An arginine on a helix of the target, a winged helix DNA-binding domain-containing protein from unclassified Bdellovibrionales, stands out at this site: it offers a binder both a positive charge and a long aliphatic stem. Nothing here was measured, and every structure and outcome comes from prediction.

Target sequence: MGQMEFDRIIHQPVRTRIVAFLAKHGPTDYVTLRDQLGLSDGHMTTHMRELIGAEYVRFEKEFVDNKKPRTTYKLNATGRKRFAAYREVLKKLVEDRTNRRAEAV

Starting minibinder: MSLVERLIEEFRDLMEELVEEAEEGATIEEIEEIADEASSVRNYFQIKLLDQEPEGSSSSTVSTYLSAVDDITQEFRKGVEKRQEKLA

Computed backbone of the complex, before any changes:
Amino acid sequence: MGQMEFDRIIHQPVRTRIVAFLAKHGPTDYVTLRDQLGLSDGHMTTHMRELIGAEYVRFEKEFVDNKKPRTTYKLNATGRKRFAAYREVLKKLVEDRTNRRAEAV
Amino acid sequence: MSLVERLIEEFRDLMEELVEEAEEGATIEEIEEIADEASSVRNYFQIKLLDQEPEGSSSSTVSTYLSAVDDITQEFRKGVEKRQEKLA
Repeated sequence: MGQMEFDRIIHQPVRTRIVAFLAKHGPTDYVTLRDQLGLSDGHMTTHMRELIGAEYVRFEKEFVDNKKPRTTYKLNATGRKRFAAYREVLKKLVEDRTNRRAEAV
Repeated sequence: MSLVERLIEEFRDLMEELVEEAEEGATIEEIEEIADEASSVRNYFQIKLLDQEPEGSSSSTVSTYLSAVDDITQEFRKGVEKRQEKLA
């Protein structure tokens, strides 16, 4: 019924993975994030652009080795708040379904 | 069975239930509503599985859990597509 208040930025499966990982692990570099989540460079670029454009994620470049910059991504305060709300919407949906299963038995 | 294994089995059970509901769907709209719910269930369990990994876990472990989610989701899609083809 009125359960369609999902955050459209986060509700995409790839973006959900990125946001959930950053929320749990904190600032993470591009290569680690891509490899941990099993994403192609294309999926990383496309979906990270959406998250940065929504101002949920910010990036920072730092010089770590041989003057090549390393990009580190971080979920900002707005992103954390929106993700927490998104988690609650999903939790209620799944709990409501599980309760319907138990009652039908 | 481990917590991760229980979460994956719970996800599988719910997705199988949703496939059964889609097979009973009378219209494309009804099936699309079931697919929307399945997407939410998938994202819920993706989040729960990612929450279970300690910091510094190997990428192969996380990738394995996410691969299981993808496989189960693919089976759901096959079931829904089969029903949609019959209604088209």

The binder's first helix faces that arginine, the target's R97. Its second crosses the middle of the site, and its third lies by target R17, Q36 and L37.

## Candidate 1

Changing L to F at position 18, Y to L at 44 and Q to R at 46 strongly disfavors predicted binding. Binder F18 still lies against target R97, but position 44 loses target K91. Position 46 trades a hydrogen bond to target R17 for a nearby like charge. Repulsion is a plausible cause, though no change is isolated.

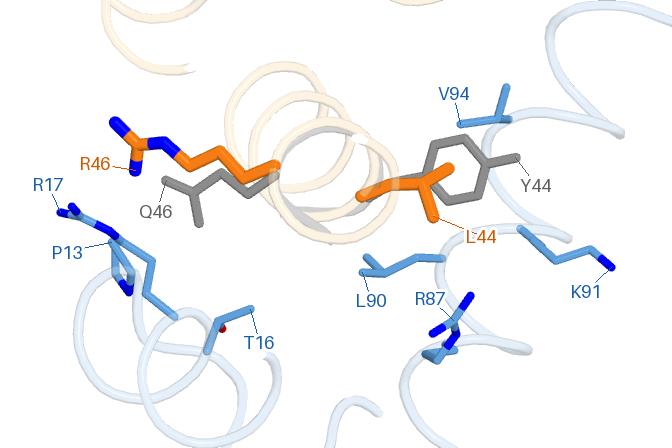
Y to L at 44 and Q to R at 46 near target R17, L90, K91 and V94, with old side chains gray, new ones orange and target residues blue. These views use one predicted model apiece and draw its polar contacts as dashes; the text goes by what most predictions agree on, which may be fewer bonds.

## Candidate 2

The binder is changed by N to K at position 43, and a severe predicted impairment follows. The asparagine hydrogen-bonds to target T16, Y86 and the backbone of H11. With lysine, the binder cannot be placed reliably, perhaps because a long cation cannot reproduce a compact amide's network.

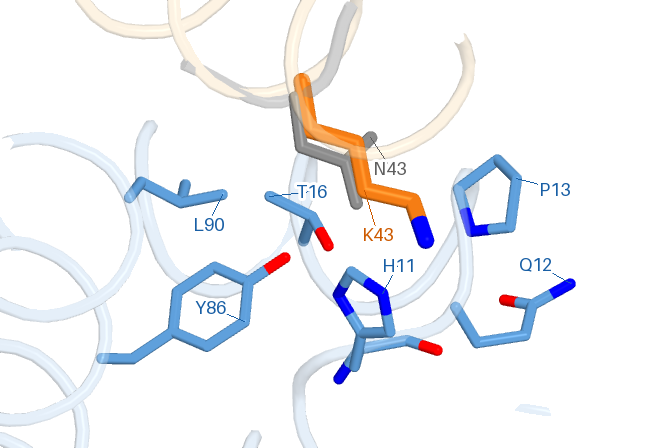
N to K at 43, with target H11, T16 and Y86.

## Candidate 3

Together, Y to N at position 44, F to S at 45 and E to R at 55 appear highly unfavorable for predicted binding. The binder docks differently: position 44 leaves target L90, K91 and V94 for target F59 and Y73. Neither other position touches the target consistently, before or after. Losing two aromatic rings could upset both the interface and the binder's own packing.

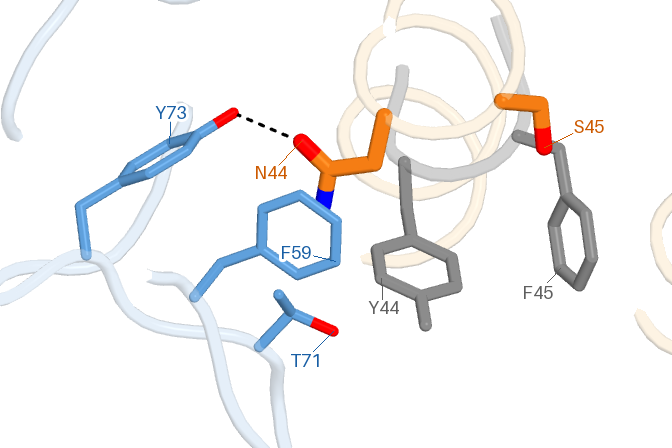
Y to N at 44 and F to S at 45, with the old binder overlaid on the new pose near target F59, T71 and Y73.

## Candidate 4

L to F at position 66 leaves predicted binding on par with the current lead, still the starting design. Both side chains rest on target R17 and L37. Binder L50 gains contacts with target A20, F21 and K24, without evident benefit.

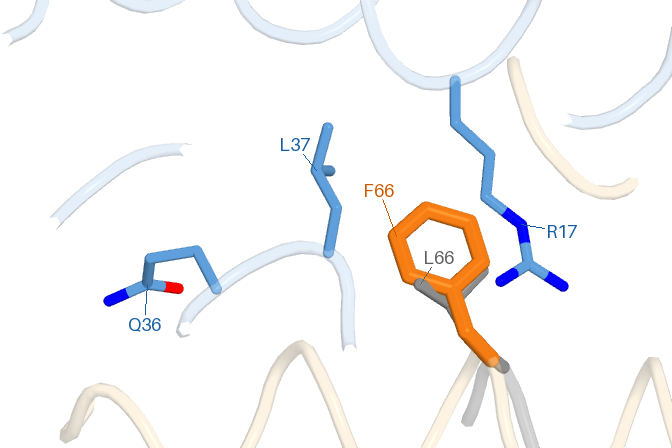
L to F at 66, with target R17, Q36 and L37.

## Candidate 5

E to A at position 53 favors predicted binding, and this candidate becomes the current lead. Both versions of this loop residue only graze target K24 and H25, so the contacts do not explain the gain.

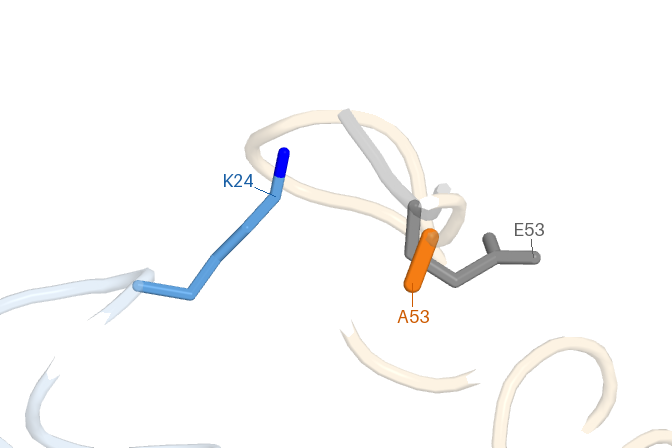
E to A at 53, with target K24.

## Candidate 6

The binder takes I to M at position 47, S to Y at 59 and V to N at 62, and predicted binding is impaired. Binder M47 keeps the isoleucine's partners, target T16, F83, Y86 and R87, and adds L90. Binder Y59 extends from target Q36 to D35, while binder N62 adds a hydrogen bond to Q36. These extra contacts leave the loss unexplained.

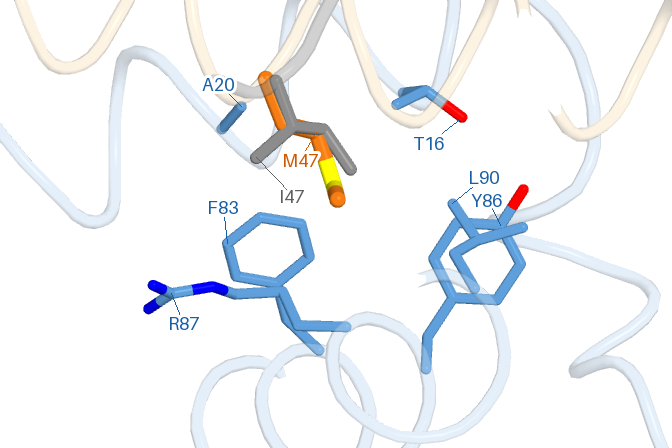
I to M at 47, with target T16, F83, Y86, R87 and L90.

## Candidate 7

On its own, L to D at position 18 sharply disfavors predicted binding. Packing against target R97 gives way to a salt bridge, while binder E21 loses its own bridge to that arginine. With several acids already nearby, covering the arginine's stem probably matters more than another charge.

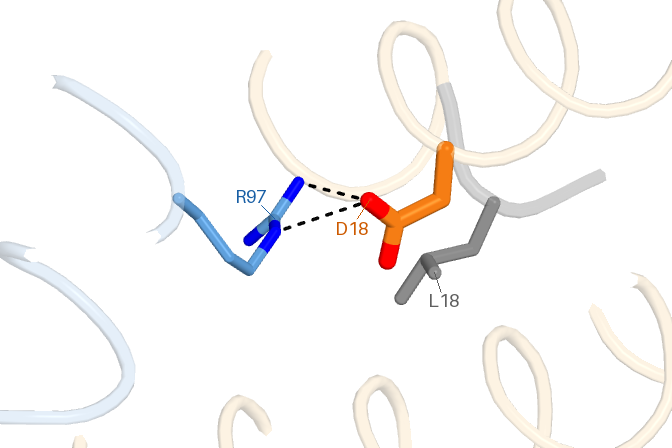
L to D at 18, with target R97.

## Candidate 8

S to L at position 40, Q to S at 46 and S to I at 63 make the binder superior to the current lead in predicted binding, and all three are carried forward. Position 40 expands from target L93 alone to F6, H11, L90 and L93, a largely nonpolar patch suited to leucine. Binder I63 settles against target G38, and binder S39 gains a hydrogen bond to target H11. Position 46 gives up hydrogen bonds to target R17 and the P13 backbone. Better nonpolar packing may outweigh that loss, but the credit is shared.

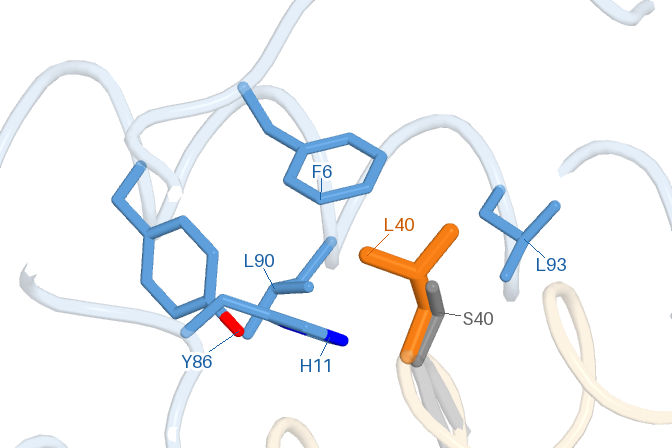
S to L at 40, with target F6, H11, L90 and L93.

## Candidate 9

E to W at position 17, L to E at 18 and S to K at 39 heavily disfavor predicted binding. Binder W17 lies on target R100, R101 and A104 but forfeits salt bridges to R97 and R101. Binder E18 bridges to target R97 instead of packing on it, and binder K39 loses the hydrogen bond to target H11. The bridges from binder E21 to target R97 and binder E37 to target R100 also vanish, suggesting a disrupted charge network.

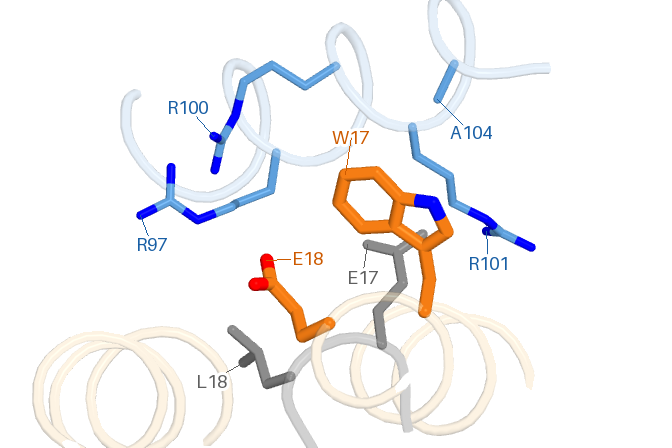
E to W at 17 and L to E at 18, with target R97, R100, R101 and A104.

## Candidate 10

The updated lead is changed by L to F at position 66, with no net predicted effect. The ring retains target R17 and L37, while binder L50 shifts from target R17 to A20 and F21. Either hydrophobic side chain seems adequate.

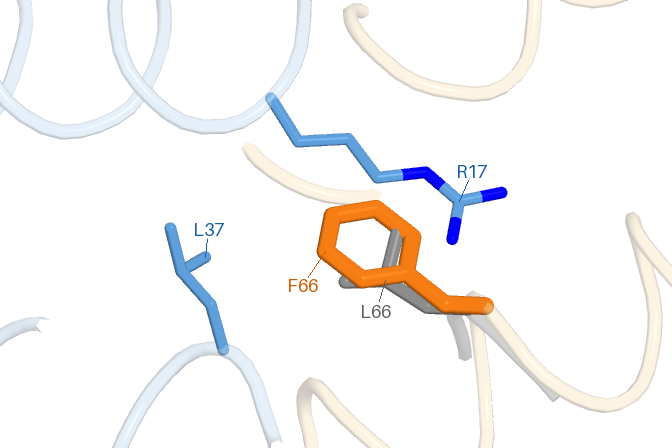
L to F at 66, with target R17 and L37.

## Candidate 11

Taken alone, L to F at position 14 appears neutral for predicted binding. In the current lead, the leucine only brushes target V94, R97 and R101. Phenylalanine packs against the first two, yet the closer contact brings no clear advantage.

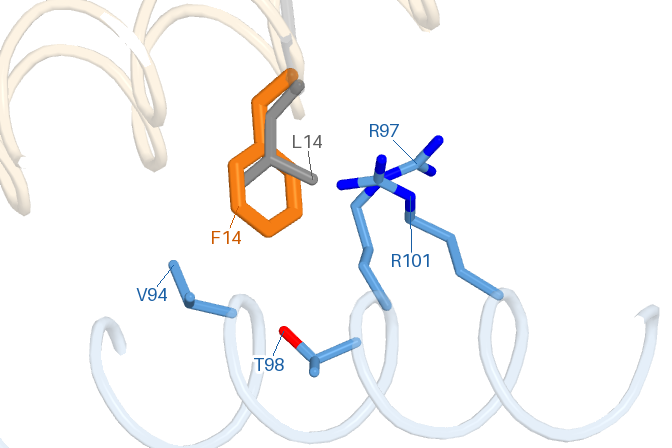
L to F at 14, with target V94, R97 and R101.

## Candidate 12

L to K at position 18, L to W at 50 and D to Y at 70 make the binder far inferior to the current lead in predicted binding. Binder K18 still touches target R97 but puts a positive charge beside it. Position 50 moves from target R17 to F21, L37 and K24, and position 70 loses its salt bridge to R17. Bridges to target R100 and R101 go too. Poorer charge matching is a likely contributor.

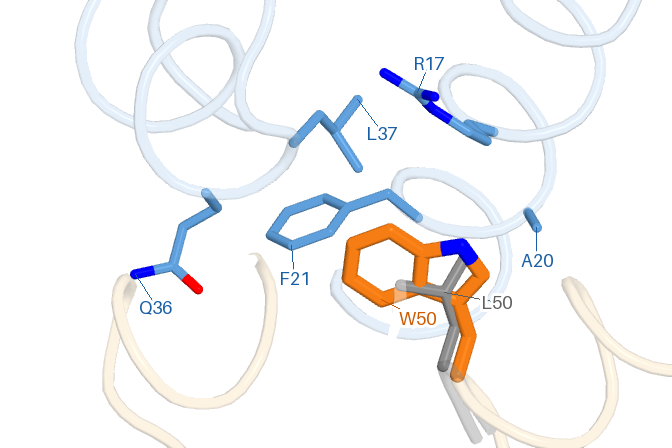
L to W at 50, with target R17, F21 and L37.

## Candidate 13

D to R at position 13 has a neutral influence on predicted binding. The aspartate hardly reaches target R101, and the arginine brings a like charge near it. This position may be peripheral enough to tolerate that.

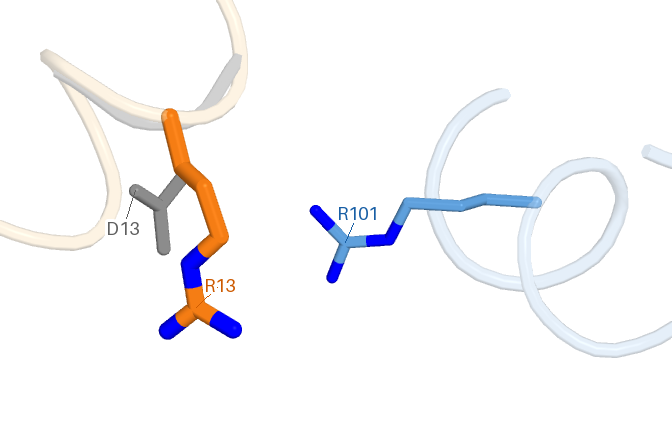
D to R at 13, with target R101.

## Candidate 14

The binder is changed by D to F at position 51, and predicted binding holds level. A salt bridge to target R87 is exchanged for packing on target A20, K24, F83 and R87, while the backbone hydrogen bond to K24 persists. The two kinds of contact may be of similar value here.

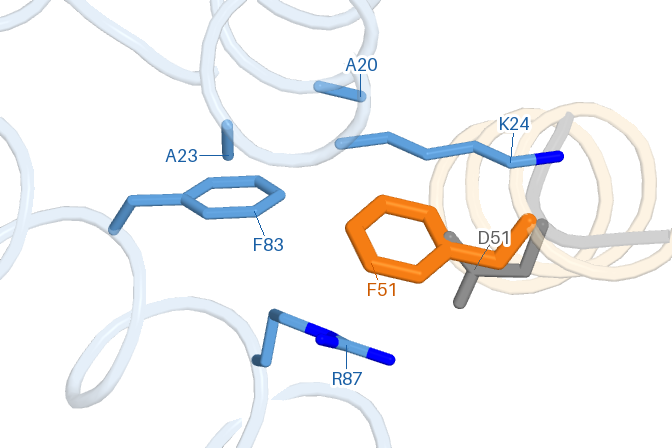
D to F at 51, with target A20, K24, F83 and R87.

## Candidate 15

By itself, D to Q at position 36 appears to leave predicted binding about the same. The aspartate has no lasting target contact. Glutamine reaches target F6, but that seems to add little.

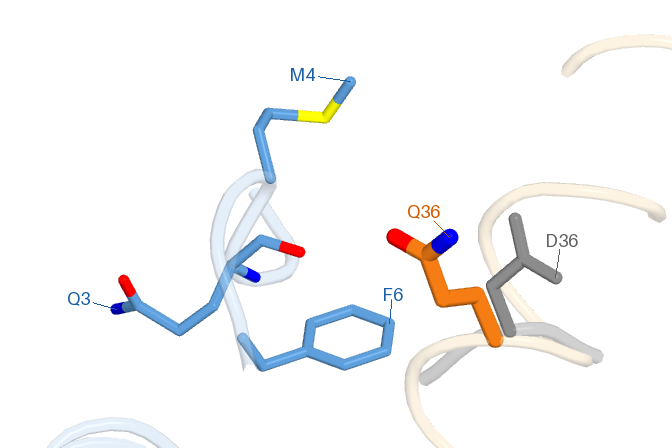
D to Q at 36, with target Q3, M4 and F6.

## Candidate 16

E to N at position 33, E to Q at 37 and L to F at 66 put predicted binding on par with the current lead. Position 33 goes from no stable contact to skimming target M1. Position 37 keeps target L93 but trades salt bridges to R97 and R100 for a hydrogen bond to R97. Binder F66 retains target R17 and L37. The charge at 37 looks dispensable, at least in this combination.

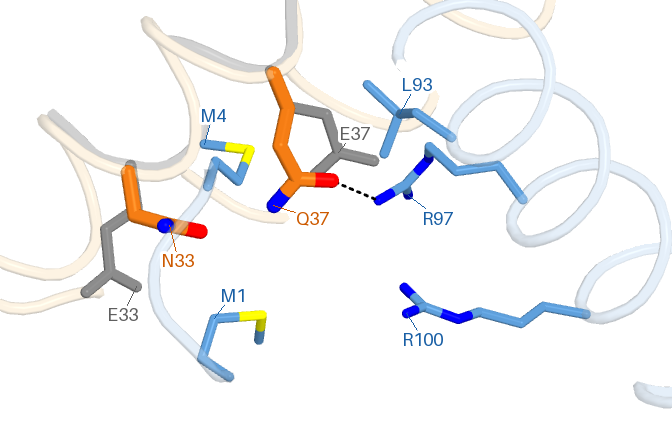
E to Q at 37 and E to N at 33, with target M1, L93, R97 and R100.

## Candidate 17

L to V at position 18 disfavors predicted binding. Valine is also nonpolar but scarcely reaches target R97, suggesting that leucine's length matters as well.

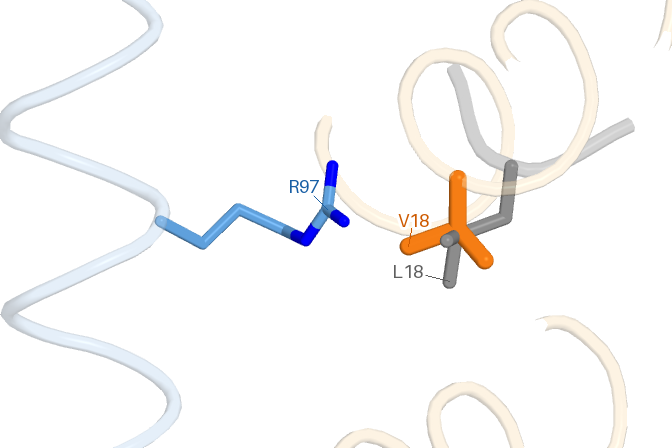
L to V at 18, with target R97.

## What the target wants

The best design is candidate 8, which combines E to A at 53, S to L at 40, Q to S at 46 and S to I at 63. It is predicted to bind far better than the start, with a confidently modelled interface.

Final sequence: MSLVERLIEEFRDLMEELVEEAEEGATIEEIEEIADEASLVRNYFSIKLLDQAPEGSSSSTVITYLSAVDDITQEFRKGVEKRQEKLA

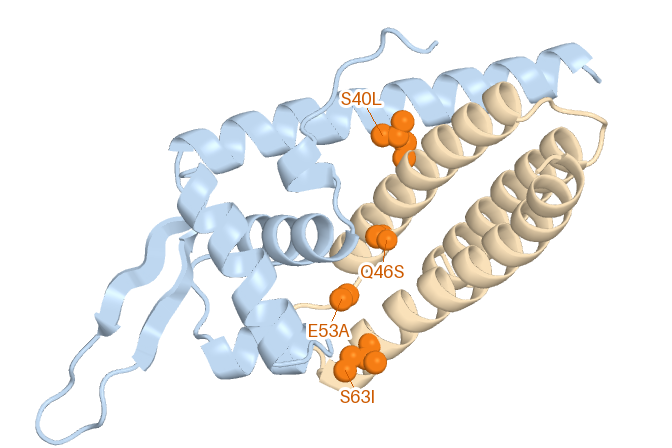
The final complex, with the target pale blue, the binder pale orange and side chains that differ from the start as orange spheres.

The predictions favor a compact amide at binder position 43, hydrogen-bonding to target H11, T16 and Y86. Around it, hydrophobic binder residues cover the site: L40 on target F6, L90 and L93, Y44 on target L90 and V94, and I47 on target F83 and Y86. Their individual contributions remain untested.

At target R97, the predictions favor leucine at binder position 18, flanked by acids at 17 and 21. At target R17, the best design pairs an acid at binder position 70 with a hydrophobic residue at 66, where leucine or phenylalanine serves. Binder positions 13, 14, 36 and 51 tolerate the changes tried, and alanine is preferred to glutamate at 53.

The predictions argue against lysine at binder position 43 and against aspartate or valine at 18. Less directly, they warn against cations at 18 or 46, which face target arginines, and against removing the aromatic rings at 44 and 45 together.